The target was dihydroneopterin aldolase from Burkholderiaceae, an enzyme of folate biosynthesis. Its site lay mainly along the C-terminal helix, which a 64-residue minibinder met with its second and third helices and the loop after them.

Target sequence: MNVTKGEPEIEWEVVIDRLRADTRIGIHDHERAPQPVVIDAVLRCRAHALPERIDDCLDYDAFCRLLRAHLERQTHTDLVERLAADLLVLAFERFSMLDDASLTVYKPHAVRAAESVGVRLHWRRADYAKATCDALSAFA

Starting binder: SEMQRLIERARAAALRDPAEFREAMRRIHEVVAADPSPEIVQAAIDFNAEIKELFREAGIWKDP

The main stretch of the site ran from target Arg125 to Ala140, with Glu93 alongside on another helix. Each variant was compared with the reference, meaning the best design up to that point. All structures, gains, losses and ties described here were computed, not measured.

## Ile45 to Val

Ile45, on the binder's third helix, rested against target Arg125, Tyr128 and Ala129. The call for shortening it to Val was that predicted binding stayed about flat, and the starting design remained the reference. Val45 kept only the Tyr128 contact. A similar branched, nonpolar side chain was apparently enough, even with less reach.

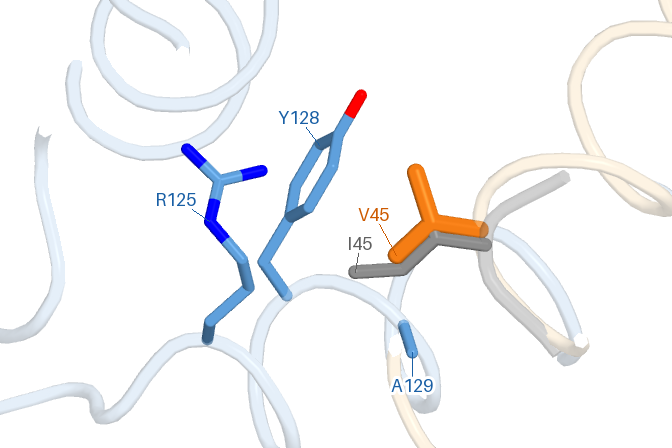
Binder Ile45 to Val beside target Arg125, Tyr128 and Ala129, with the old side chain gray, the new one orange and target residues blue. In every panel, a dashed line is a polar contact in that particular model; the description keeps to bonds found in a majority of the models.

## Pro18 to Phe

Pro18, on the binder's second helix, touched the target's terminal Ala140. Swapping it for Phe left the modelled hold looser than that of the reference, so Pro stayed. Phe18 still touched Ala140, and the contacts did not explain the loss.

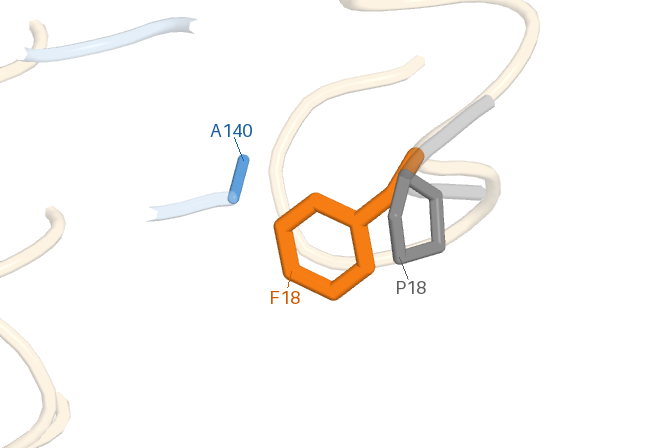
Binder Pro18 to Phe beside target Ala140.

## Ile45 to Tyr

This swap put Tyr in place of binder Ile45, against target Arg125, Tyr128 and Ala129. It was predicted to reduce affinity sharply and was dropped. The binder could no longer be placed reliably on the target. A likely reason was that the ring was too large for a space that accepted Ile or Val.

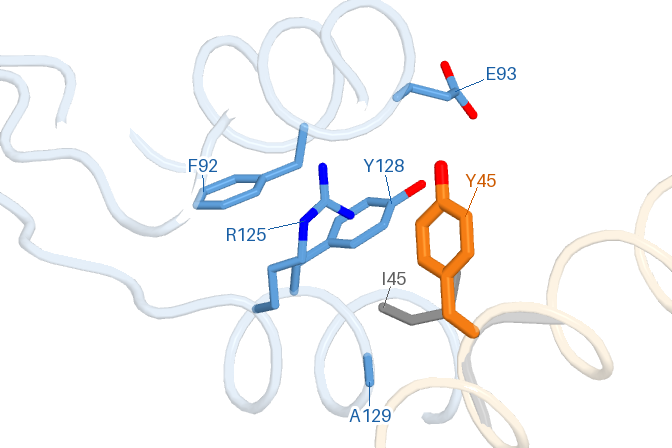
Binder Ile45 to Tyr, laid onto the reference pose, with target Phe92, Glu93, Arg125, Tyr128 and Ala129.

## Ile51 to Trp

Ile51, on the binder's third helix, leaned on target Leu136. With Trp there, the complex was expected to be far less stable, and the reference stood. No dependable binding arrangement emerged. Binder Met25, Asn48, Phe55 and Trp61 already gathered around Leu136, so an added indole may have overcrowded the area.

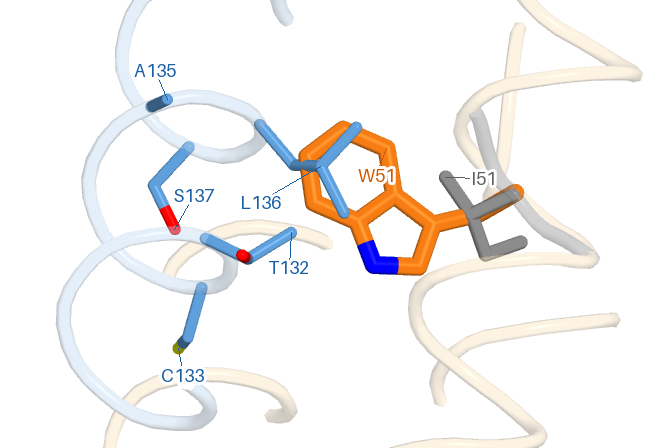
Binder Ile51 to Trp, laid onto the reference pose, with target Thr132, Cys133, Ala135, Leu136 and Ser137.

## Phe21 to Val, Ile45 to Ala, Ile60 to Val

All three swaps shortened binder side chains. Phe21 had touched target Ala140, Ile45 had met Arg125, Tyr128 and Ala129, and loop residue Ile60 had grazed Phe139. Predicted binding went steeply down, and the set was discarded. The binder's placement became uncertain, plausibly because nonpolar surface was removed at both ends of the interface, though no single swap could be blamed.

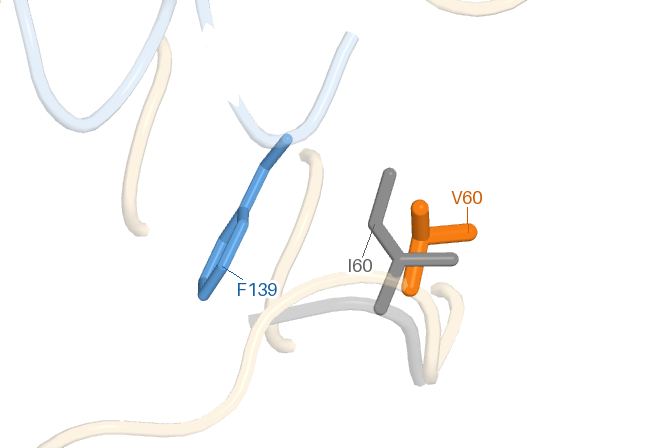
Binder Ile60 to Val, laid onto the reference pose, near target Phe139.

## Val41 to Ile

Val41, on the binder's third helix, sat against target Arg125 and Ala126. Enlarging it to Ile left the computed hold about as it was, and Val was retained. Ile41 met the same residues, suggesting that the extra carbon fitted but found nothing useful to cover.

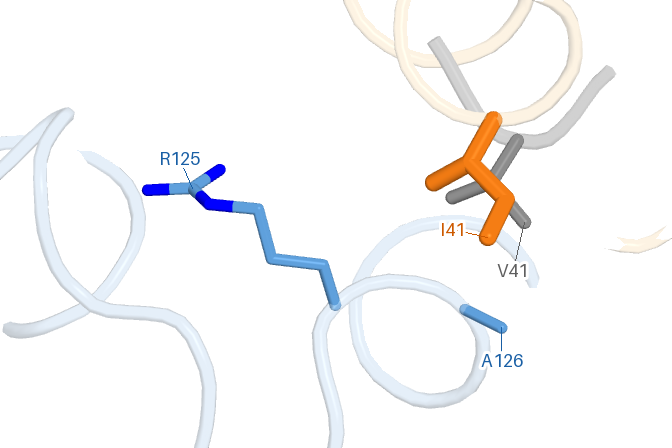
Binder Val41 to Ile beside target Arg125 and Ala126.

## Ile45 to Met

Here Met replaced binder Ile45, the partner of target Arg125, Tyr128 and Ala129. The change was modelled as strongly affinity-reducing and was not kept. It gave no trustworthy pose. Since Met is also nonpolar, greasiness alone seemed insufficient: the position probably needed the compact shape of Ile and Val, which both branch next to the backbone.

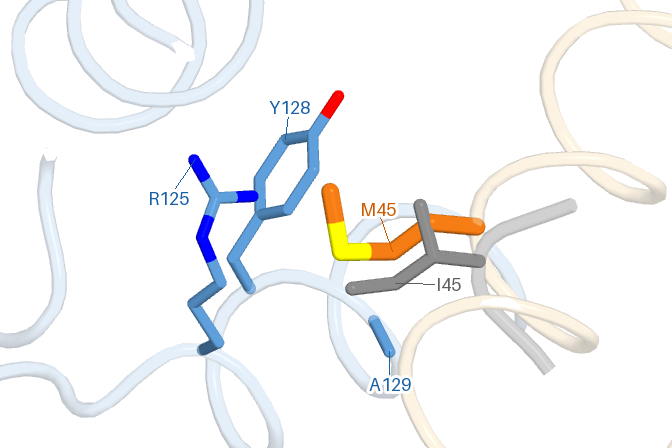
Binder Ile45 to Met beside target Arg125, Tyr128 and Ala129.

## His29 to Asp, Pro38 to Asn, Ile45 to Phe

His29, on the binder's second helix, lay against target Lys130 and Cys133. On the third helix, Pro38 had no lasting contact, while Ile45 met target Arg125, Tyr128 and Ala129. Once the binder acquired these swaps, the predicted complex was much less stable, and the reference was unchanged. Its geometry was unresolved. Phe45 was a reasonable suspect given the Tyr result, but the other swaps may have contributed.

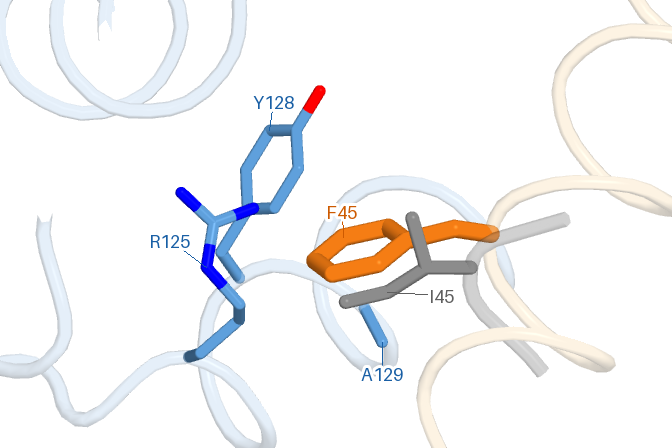
Binder Ile45 to Phe beside target Arg125, Tyr128 and Ala129.

## Val32 to Glu

Val32, on the binder's second helix, only brushed target Ala126. For Glu, the call was a large drop in predicted binding, so Val stayed. No clear docking arrangement remained. Despite its light contact, the position may have been too enclosed for a carboxylate, which is costly to remove from water.

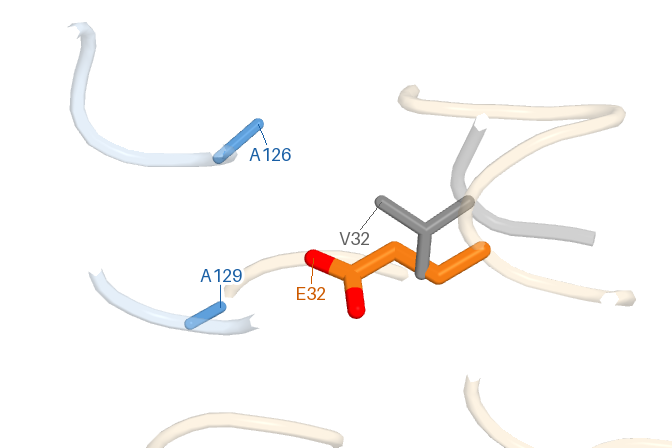
Binder Val32 to Glu near target Ala126 and Ala129.

## Pro38 to Val, Ile45 to Thr, Lys52 to Gln

On the binder's third helix, Pro38 had no regular partner, Ile45 touched target Arg125, Tyr128 and Ala129, and Lys52 formed a salt bridge with target Glu93. Together the swaps left the modelled hold far looser, and none was adopted. New contacts could not be read reliably. Thr brought a hydroxyl to a nonpolar position and Gln removed the bridge's positive charge, so either could have mattered.

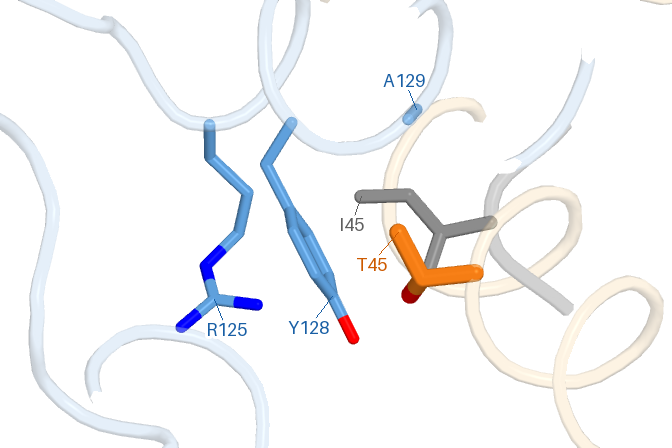
Binder Ile45 to Thr beside target Arg125, Tyr128 and Ala129.

## Val41 to Asp

Asp replaced binder Val41 next to target Arg125 and Ala126. This change greatly reduced computed affinity and was set aside. The binder had no well-defined position. Although Asp might in principle pair with Arg125, the tolerance of Ile suggested that this spot called for nonpolar packing.

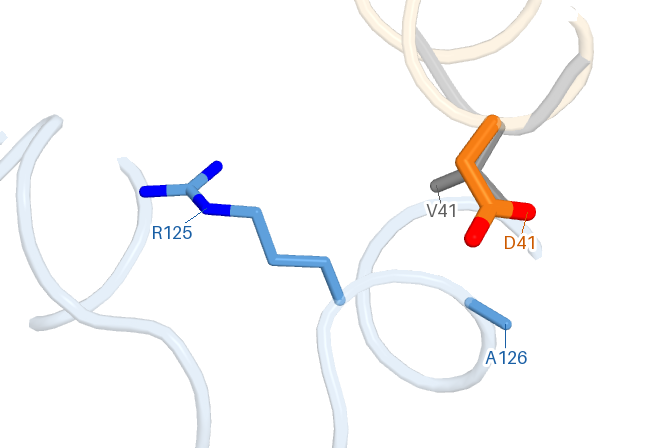
Binder Val41 to Asp, laid onto the reference pose, with target Arg125 and Ala126.

## His29 to Lys

Binder His29 rested on target Lys130 and Cys133. With Lys in its place, the complex was predicted to be far more stable, and this variant became the reference.

Lys29 kept those contacts and also reached target Asp134, forming a salt bridge. Elsewhere, binder Phe21 gained contact with target Leu136, and binder Val32 settled against Ala126 and Lys130. Lys is longer than His and more reliably charged, so it could probably lay its carbon chain along the target while its tip met the acid, seating the second helix more closely.

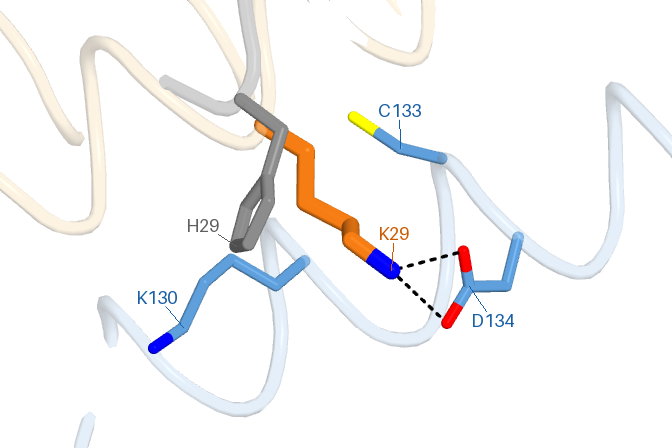
Binder His29 to Lys beside target Lys130, Cys133 and Asp134.

## Pro18 to Ile, Ile28 to Glu, Val32 to Asp

In the new reference's second helix, Pro18 and Ile28 just skimmed target Ala140 and Cys133 respectively, while Val32 lay on Ala126 and Lys130. Predicted binding fell a long way with these swaps, and they were dropped. No credible pose was found. Asp32 echoed the earlier Glu in putting an acid at a probably sheltered position, although its effect was not isolated.

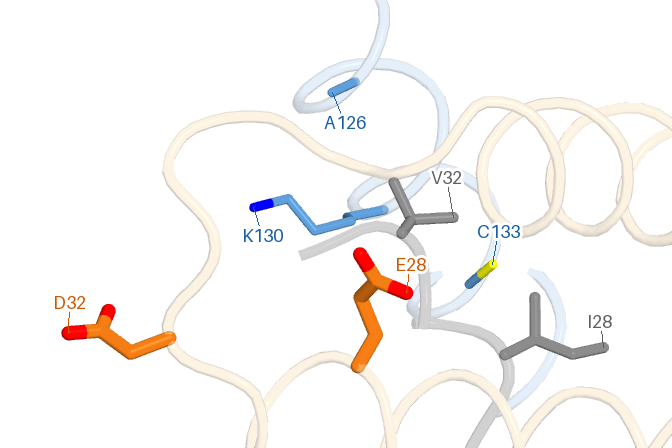
Binder Val32 to Asp and Ile28 to Glu, laid onto the reference pose, with target Ala126, Lys130 and Cys133.

## Ile60 to Leu

Binder Ile60 made glancing contact with target Phe139. Leu left the expected hold essentially as it was, and the reference stayed. Leu60 was equally peripheral, which may explain why its shape mattered little. Binder Phe55 lost a contact with target Ala140 at no evident cost.

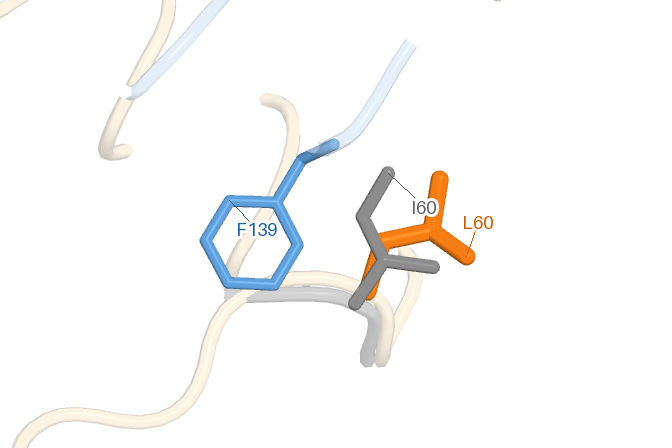
Binder Ile60 to Leu near target Phe139.

## Met25 to Ile

Met25, on the binder's second helix, spanned target Cys133 and Leu136. Its swap to Ile was computed to be roughly affinity-neutral and was not carried forward. Ile25 kept Cys133 but lost Leu136, while binder Lys62 picked up target Phe139. The gain may have offset the loss.

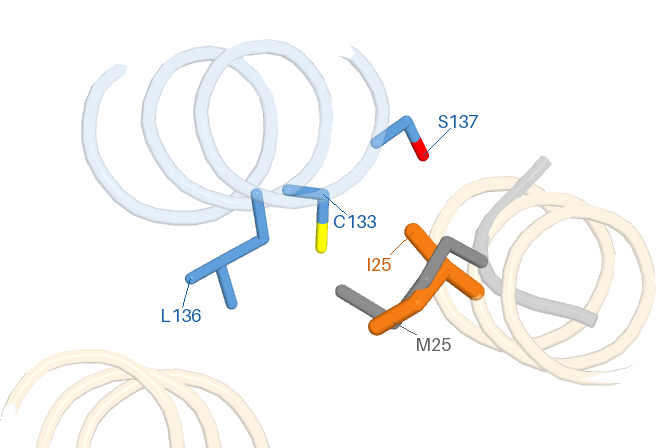
Binder Met25 to Ile beside target Cys133, Leu136 and Ser137.

## Val32 to Tyr, Ala33 to Thr, Ile51 to Met

Binder Val32 touched target Ala126 and Lys130, its neighbour Ala33 grazed Lys130, and Ile51 met Leu136. With all three swaps, the modelled complex was less stable, so the reference stood.

Tyr32 lay against target Ala129 and Lys130 and hydrogen-bonded to their backbone. Thr33 had no persistent contact, and Met51 still met Leu136. Binder Lys29 lost its packing against target Asp134. That disturbance may have outweighed the new hydrogen bonds, but could not be traced to one swap.

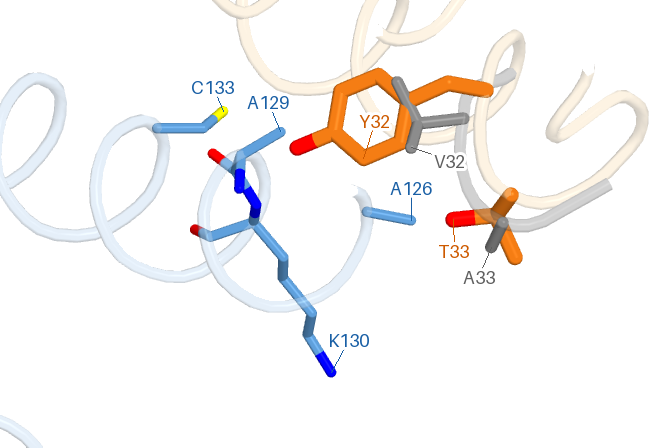
Binder Val32 to Tyr and Ala33 to Thr, with target Ala126, Ala129, Lys130 and Cys133.

## Ala33 to Ser, Ala44 to Val, Ile51 to Glu

Binder Ala33 scarcely reached target Lys130. On the third helix, Ala44 brushed target Ala129 and Ile51 rested on Leu136. The call for this trio was that predicted binding went up, and it became the reference, with Lys29 retained.

Ser33 hydrogen-bonded to Lys130, Val44 pressed against Ala129, and Glu51 kept the Leu136 contact. Binder Pro64 also gained contact with target Asp86. Modestly enlarging the alanines may have closed small gaps, while Glu could have touched Leu136 with its carbons and left its charge in water. The individual contributions remained unknown.

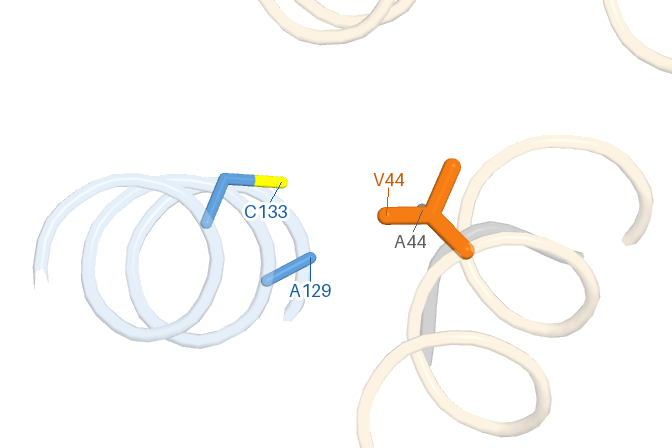
Binder Ala44 to Val beside target Ala129 and Cys133.

## Val32 to Tyr, Pro36 to Trp, Asn48 to Val

Binder Val32 sat on target Ala126 and Lys130, and loop residue Pro36 skimmed Ala126. Asn48, on the third helix, hydrogen-bonded to the backbone of target Ala129 and touched Thr132 and Leu136. The swaps left the predicted hold far looser and were discarded.

Tyr32 kept the old partners and hydrogen-bonded to the Ala126 backbone, while Trp36 covered target Arg124, Ala126 and Asp127. Val48 touched Ala129, Thr132 and Leu136 but could not supply Asn's hydrogen bond. Elsewhere, binder Lys29 and Ser33 lost their interactions with Lys130, binder Arg22 shifted its packing from Ser137 to Ala140, and binder Lys52 gained a hydrogen bond to Tyr128. Binder Asp63 came near the like-charged target Glu93. Lost hydrogen bonds and charge repulsion plausibly outweighed the added contacts, though no swap was tested alone.

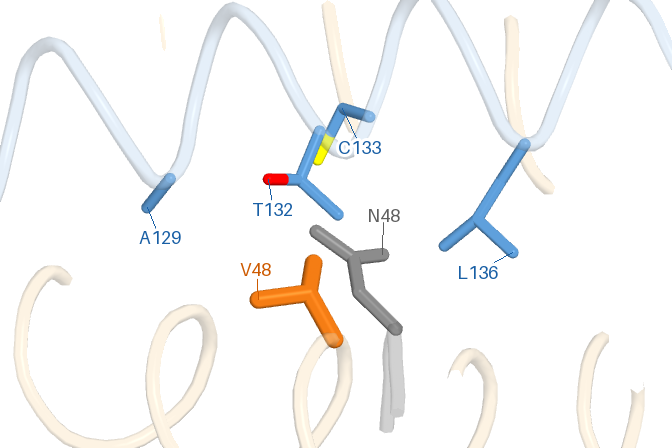
Binder Asn48 to Val beside target Ala129, Thr132, Cys133 and Leu136.

## The resulting design

The best design carried His29 to Lys, Ala33 to Ser, Ala44 to Val and Ile51 to Glu. It was predicted to bind far better than the start, with a confidently modelled interface.

Final binder: SEMQRLIERARAAALRDPAEFREAMRRIKEVVSADPSPEIVQAVIDFNAEEKELFREAGIWKDP

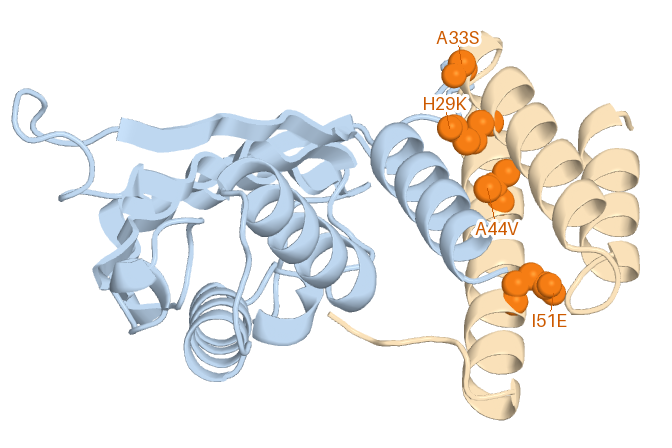
The whole final complex, with the target pale blue, the binder pale orange and side chains that differ from the start as orange spheres.

## What the target wanted

The predictions favored compact nonpolar side chains facing target Arg125 to Lys130: Ile or Val at binder positions 41 and 45, and Val at 32. Farther along, the best design covered target Leu136 to Ala140 with Phe21, Met25, Phe55 and Trp61. Ile served about as well at 25, and Pro was preferred to Phe at 18.

Around that packing, they favored well-placed polar groups, most clearly binder Lys29 reaching target Asp134. Ser33, Val44 and Glu51 were favored as a set. Binder Asn48 kept its hydrogen bond to the Ala129 backbone and Lys52 its salt bridge to Glu93, though neither was changed alone.

The predictions argued against acids at binder positions 32 and 41, Met or an aromatic ring at 45, and Trp at 51. They also disfavored bulky combinations that added contacts while disturbing those already made with target Lys130 or Asp134.